User: The target is a lipocalin/cytosolic fatty-acid binding domain-containing protein from Bdellovibrionota.

Target sequence: MRSLILLAMIAFASCAQADIHDRLPTADHVEINRYIGKWYAVTSLPQFFTRKCLGQTAEYGIKDSKTITVLNTCLKKKGKTTTIEGQAVIKNFDTNAELEVTFNNFFTRLFKVKGEYVIVKIDTDYKTVMVASSNRKSLWIMSRTPSIDADVLKDYVAYAEELGFDSHQFINSQF

Starting minibinder: SHKEFAEDLIDELRRRLKEAFPDDPEDDEDEDYQTSLASFLHQVREFLEAHPNDDPADLKERVLAKVEVFIKARKKKKQ

Modelled complex:
């Protein structure tokens, strides 16, 4: 009796920790043709490579049935911008919400970095989306427009907190 | 610990890169090099964090190979 109870407590704690840190929910099904185009990252977790960006945008296009093109833009002071190109491969065709991103730059190729891209939440008219990584190190809340309805943003931020993100770390873009 | 190993290796890389590109007035004026160096060292740190259970000697060898690629690319740009 006592040995079985102890074993159950240990197993339960291990399962809970792994689930919280290893997985993200996804959108049920993403229509890629509706996802394409420009997105403004209105709120995000700061990243090393983009920490000096005043704002960020992403532009997606169709490459083929499994792959989209990626053009990320960093807005800097005095209207200057920098860009990085890449592609994203769809990893789960049941949802189209789990992608793997590879950027075309020296460091990404040298270190063979592949970015996890999970579409966690998207509204039904494709105006707002949340994208994140399972390790909780990256998150973007993006809109088709430079600004977003405050109630919509509040709902997206609340969902991010439910998933284990610390919203106090989020930065807001000024477009 | 793995964290101490990673920090010691990053410090060694800074020393190596200073030796490979000693005091050069163009380096003081070249913001692109300073950005590239910071980005390279950040990527090394991320790489080490992703391999906390790998053999430290293997990790060091793999990192030093990447340093040589970075050095070669920088020397080619300066020519």
């Amino acid at each position: 009796m006592r040995s079985l109870i102890l074993l159950a407590m240990i197993a339960f704690a291990s399962c809970a920790q792994a689930d919280i840190h290893d997985r993200l929910p996804t959108a049920d099904h993403v229509e890629i043709n509706r996802y394409i185009g420009k997105w403004y990252a209105v709120t995000s977790l700061p990243q090393f490579f983009t920490r000096k960006c005043l704002g960020q945008t992403a532009e997606y296009g169709i490459k083929d049935s499994k792959t989209i093109t990626v053009l990320n833009t960093c807005l800097k002071k005095k209207g200057k911008t920098t860009t990085i190109e890449g592609q994203a491969v769809i990893k789960n065709f049941d949802t189209n919400a789990e992608l793997e991103v590879t950027f075309n730059n020296f460091f990404t190729r040298l270190f063979k970095v592949k970015g996890e891209y999970v579409i966690v939440k998207i509204d039904t008219d494709y105006k707002t989306v949340m994208v994140a990584s399972s390790n909780r190190k990256s998150l973007w809340i993006m809109s088709r427009t430079p600004s977003i309805d405050a109630d919509v943003l509040k709902d997206y931020v609340a969902y991010a907190e439910e998933l284990g993100f610390d919203s106090h770390q989020f930065i807001n873009s000024q477009f | 610990s793995h964290k101490e190993f990673a920090e010691d290796l990053i410090d060694e890389l800074r020393r190596r890169l200073k030796e490979a590109f000693p005091d050069d007035p163009e380096d003081d004026e070249d913001e692109d090099y300073q950005t590239s160096l910071a980005s390279f060292l950040h990527q090394v740190r991320e790489f080490l964090e992703a391999h906390p259970n790998d053999d430290p000697a293997d990790l060091k060898e793999r990192v030093l190979a990447k340093v040589e690629v970075f050095i070669k690319a920088r020397k080619k740009k300066k020519q």

All structures and binding outcomes here are model predictions rather than measurements.

What happens with the binder substitutions F47→M and K66→L?

Advisor: F47, in helix 2, rests against target F111. K66, in helix 3, lies against target L110 and F111 and hydrogen-bonds to the L110 backbone. This candidate is strongly disfavored by the calculation, so the start remains the parent sequence. No reliable binding mode emerges. Leucine cannot make lysine's side-chain hydrogen bond, though losing the ring at 47 could also matter.

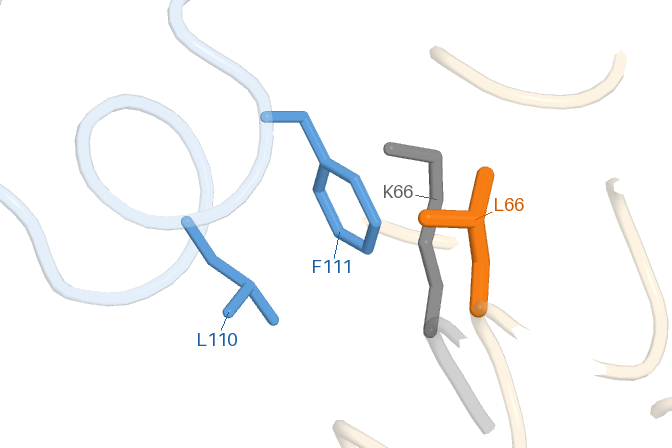
K66→L is shown with target L110 and F111, with the old side chain gray, the new one orange and target residues blue. Here and below, any dashes link polar atoms that lie close in one sampled model; the text follows the consensus of the predictions, so the two can differ.

User: What about F47→Y with A73→H?

Advisor: F47 contacts target F111, and A73, in helix 3, contacts target F106. Predicted affinity rises sharply, and this becomes the parent sequence. Both new residues keep the same partners. Histidine may cover more of F106 than alanine can, and tyrosine preserves an aromatic ring, but their contributions cannot be separated.

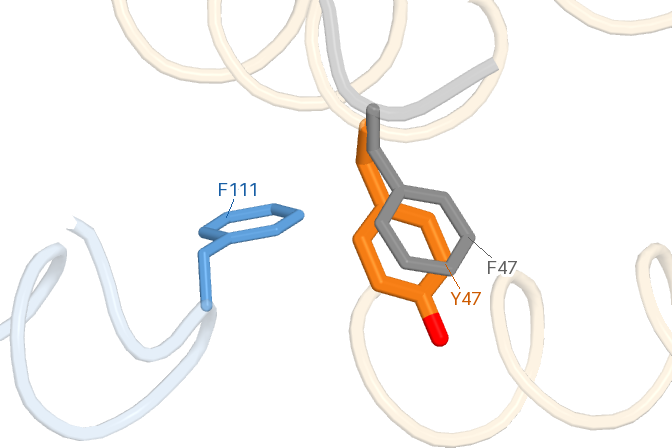
F47→Y is shown beside target F111.

User: How do T35→I and E49→D fare?

Advisor: Loop residue T35 grazes target F107, while E49, in helix 2, only just reaches target K137 in this parent. The modelled interface deteriorates greatly, and neither substitution is kept. Neither new residue holds a consistent contact, and the binder shifts, separating its Y33 from target F49 and its F70 from target F106. Aspartate may be too short for K137, or isoleucine may disturb the loop.

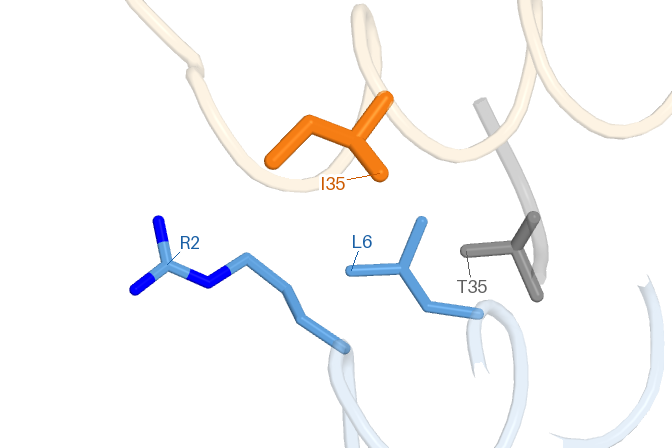
T35→I is shown with target R2 and L6, with the old binder overlaid on the new pose.

User: And S36→A alone?

Advisor: This loop serine makes only light contact with target F107. The candidate is expected to be a much weaker binder, so S36 stays. The model cannot place the variant reliably. So slight a contact does not explain this; perhaps the hydroxyl helps shape the loop leading into helix 2.

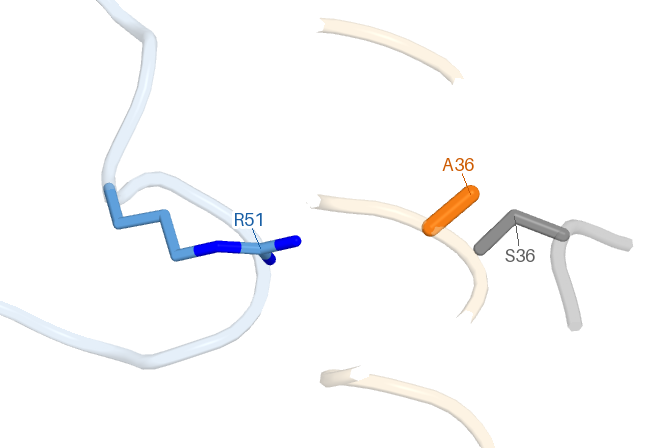
S36→A is shown with target R51, with the variant overlaid on the earlier pose.

User: What do F40→V and Q43→F do?

Advisor: Both helix 2 residues touch target F107 and F111, and Q43 also reaches target F49. Predicted affinity falls, and the parent sequence stands. V40 keeps both partners, but F43 keeps only F111. The binder moves: its D28, E29 and E31 gain contacts with target K52, K76 and T82, respectively, while its Y33 leaves F49 and its H42 leaves target F48 and F49. Relocating the bulky ring probably spoils the fit across these aromatics.

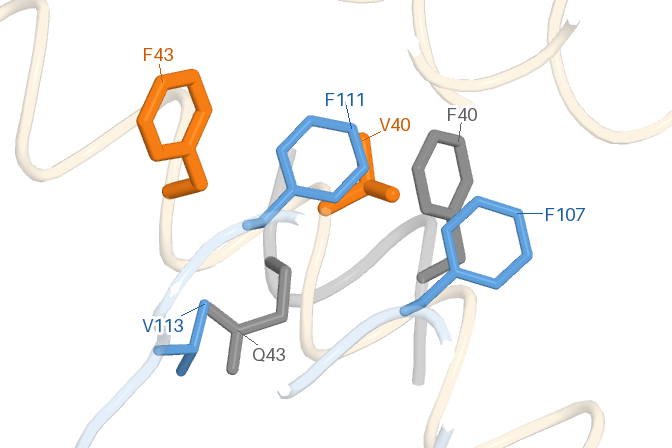
Q43→F and F40→V are shown with target F107, F111 and V113, with the old binder overlaid on the new pose.

User: How about E29→D with F40→S?

Advisor: Loop residue E29 forms a salt bridge with target K52, and F40 sits against target F107 and F111. The calculation disfavors the pair, which is dropped. D29 keeps the bridge and adds a backbone hydrogen bond to target K76, but S40 touches only F107. Elsewhere on the binder, V44 gains F107, S39 loses it, and Q43 loses F111. A small polar serine likely leaves this hydrophobic patch underfilled.

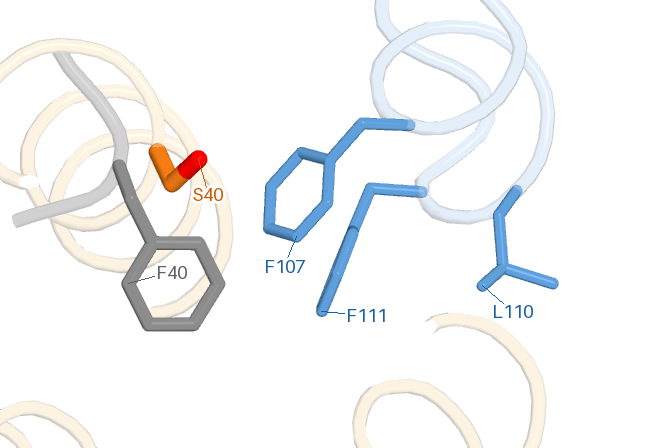
F40→S is shown with target F107, L110 and F111.

User: What follows from F70→M?

Advisor: F70, in helix 3, nestles against target F106 and F107. Predicted affinity falls steeply, so phenylalanine is retained. The variant has no dependable docked arrangement. Methionine is also hydrophobic, which suggests that these target rings need a flat, rigid partner.

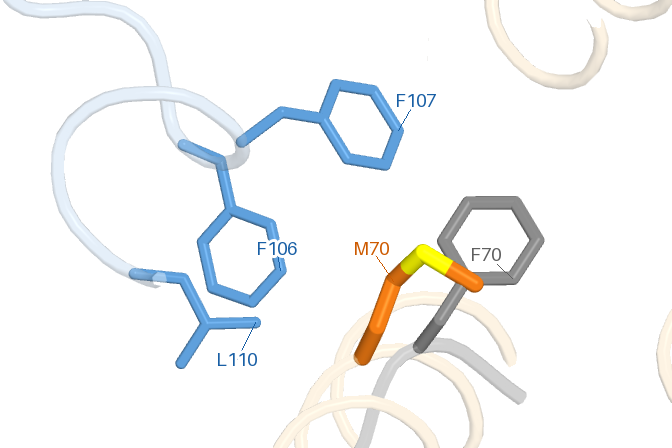
F70→M is shown with target F106, F107 and L110.

User: And Y33→P together with V44→S?

Advisor: Y33, in the loop, contacts target F49 and I84, and V44, in helix 2, contacts target F111. The modelled interface improves, and both substitutions enter the parent sequence. P33 merely brushes target F49 and F107, while S44 still meets F111. The contacts do not account for the gain, although proline might stiffen the loop in a useful shape.

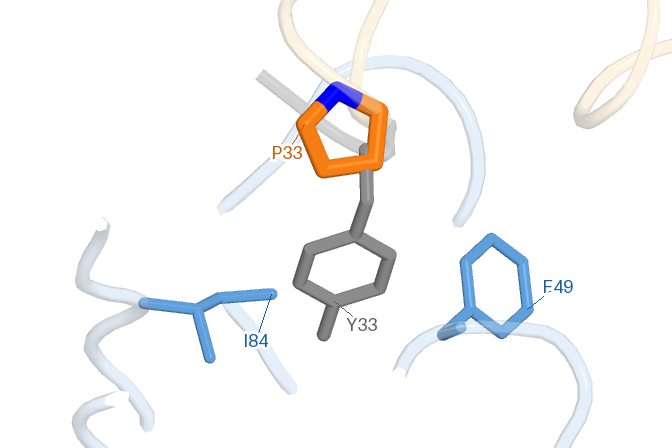
Y33→P is shown with target F49 and I84.

User: What does S39→G do?

Advisor: S39, in helix 2, lies against target F49 and F107. This candidate is expected to be a stronger binder and becomes the parent sequence. G39 only skims target F48, F49 and F107, but binder Q34 now contacts F49 and trades simple contact with target N105 for a hydrogen bond. Removing the side chain may give the neighboring loop room to settle.

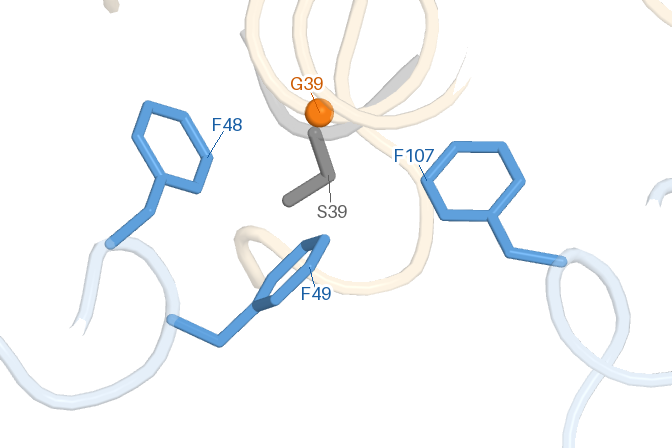
S39→G is shown with target F48, F49 and F107.

User: How does A38→I compare?

Advisor: A38, in helix 2, has a glancing contact with target F48. Predicted affinity is essentially unchanged, so alanine stays. Isoleucine meets F48 more fully, but extra hydrophobic contact here apparently adds little.

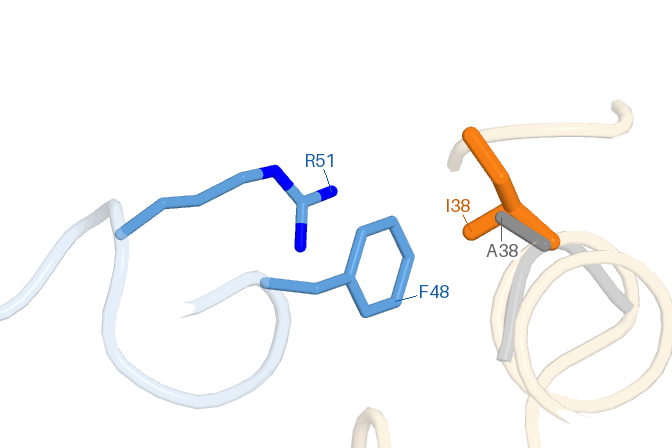
A38→I is shown with target F48 and R51.

User: What about T35→A and N53→G?

Advisor: Both sit in loops, where T35 grazes target F107 and N53 has no lasting target partner. The calculation shows no clear preference, and the parent sequence is kept. A35 still brushes F107, and G53 remains unengaged. Binder Q34 loses its hydrogen bond to target N105, suggesting that this bond is dispensable.

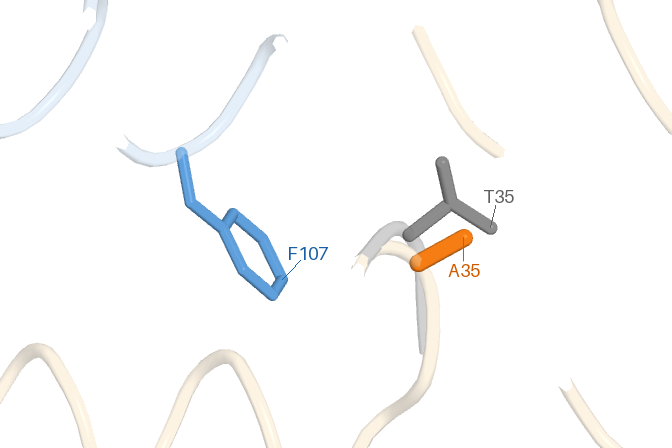
T35→A is shown beside target F107.

User: And Q43→M with A50→E?

Advisor: In helix 2, Q43 touches target F49, F107 and F111, while A50 makes no consistent target contact. The modelled interface is about as good as before, and neither substitution is adopted. M43 keeps the same partners, E50 finds none, and binder S44 loses F111. Methionine resembles glutamine in length and flexibility, which may matter more here than polarity.

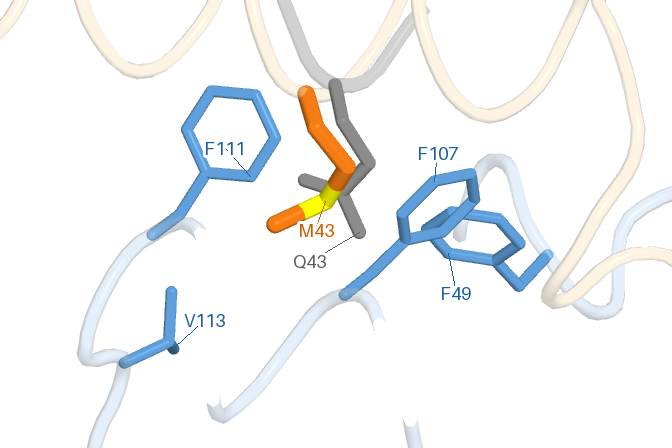
Q43→M is shown with target F49, F107, F111 and V113.

User: What happens with E29→D and S44→T?

Advisor: In the current parent, loop residue E29 rests against target K52, and S44, in helix 2, against target F111. Predicted affinity holds roughly level, leaving the parent sequence in place. D29 keeps its contact and forms a salt bridge with K52, while T44 still meets F111. Both substitutions are conservative, which probably explains the tolerance.

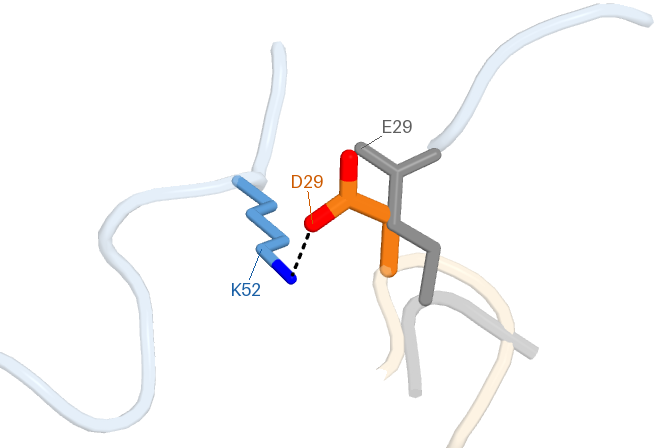
E29→D is shown beside target K52.

User: How do P33→V and K66→I fare?

Advisor: P33 lightly touches target F49 and F107 from the loop. K66, in helix 3, contacts target L110 and F111 and hydrogen-bonds to the L110 backbone. The calculation heavily disfavors this candidate, so it is set aside. V33 engages F49, and binder Q43 exchanges F107 for target V113. I66 keeps both hydrophobic contacts but lacks the hydrogen bond. That loss is a plausible cause, though removing proline may also contribute.

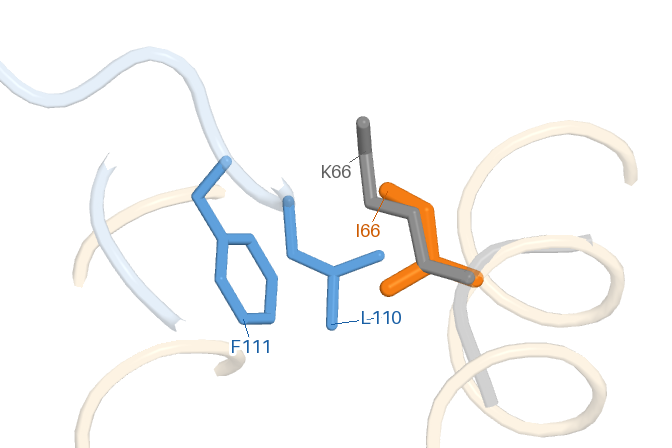
K66→I is shown with target L110 and F111.

User: What about H42→Y?

Advisor: H42, in helix 2, leans on target F48 and F49. The candidate is expected to bind about equally well, and histidine stays. Tyrosine touches the same pair, so either ring seems to suit this surface.

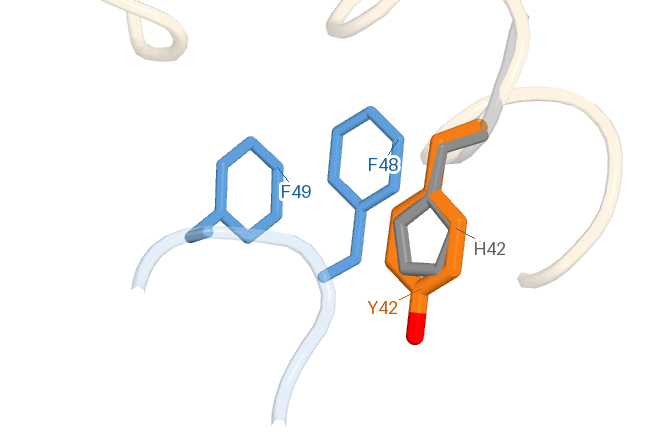
H42→Y is shown with target F48 and F49.

User: And S44→L with E46→A?

Advisor: Both lie in helix 2, with S44 against target F111 and E46 just within reach of target K137. The modelled interface deteriorates, and the parent sequence is retained. L44 still contacts F111, A46 has no stable partner, and binder E49 loses its salt bridge to K137. Leucine may crowd the site, or removing a negative charge may lessen the attraction to K137.

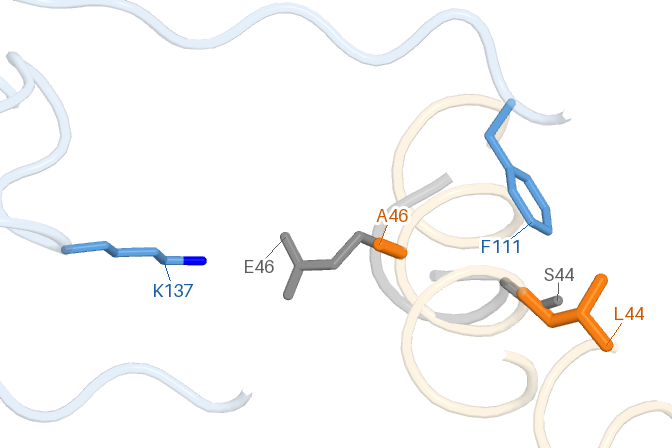
S44→L and E46→A are shown with target F111 and K137.

User: Which design is best overall?

Advisor: The one carrying Y33→P, S39→G, V44→S, F47→Y and A73→H, which is expected to be a much stronger binder than the start and has a confidently modelled interface.

Final sequence: SHKEFAEDLIDELRRRLKEAFPDDPEDDEDEDPQTSLAGFLHQSREYLEAHPNDDPADLKERVLAKVEVFIKHRKKKKQ

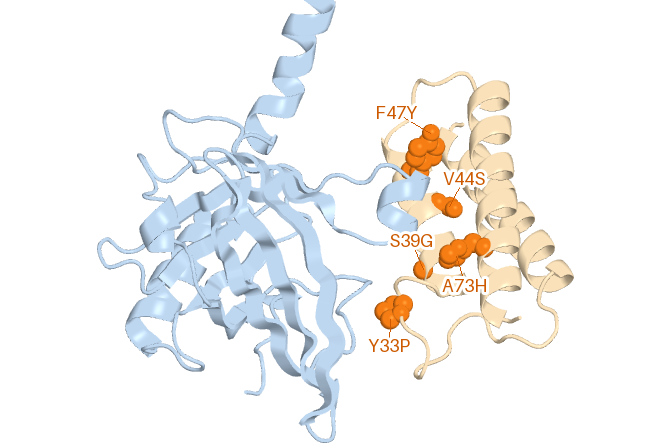
The final complex shows the target in pale blue and the binder in pale orange, with side chains that differ from the start as orange spheres.

User: What does this target want from a binder?

Advisor: The predictions favor rings against the target's hydrophobic helical patch: binder F40 against F107, L110 and F111, Y47 against F111, F70 against F106 and F107, and H73 against F106. Binder V69 adds hydrophobic contact with L110, and K66 offers both a long aliphatic stem and a hydrogen bond to that residue's backbone.

Around target F48 and F49, they favor glycine at binder position 39, a ring such as histidine or tyrosine at 42, and flexible glutamine or methionine at 43. Proline at 33 and a small polar residue at 44 are favored in combination. Acidic binder residues complement the target's basic loops, with D27 bridging to R51 and K52, and E49 to K137.

The clearest substitutions to avoid are S36→A and F70→M, each strongly disfavored alone. The predictions also argue against shrinking F40, replacing K66 with a branched hydrophobic residue, putting phenylalanine at 43 or leucine at 44, and shortening or removing the acids near target K137, although that evidence comes only from paired substitutions.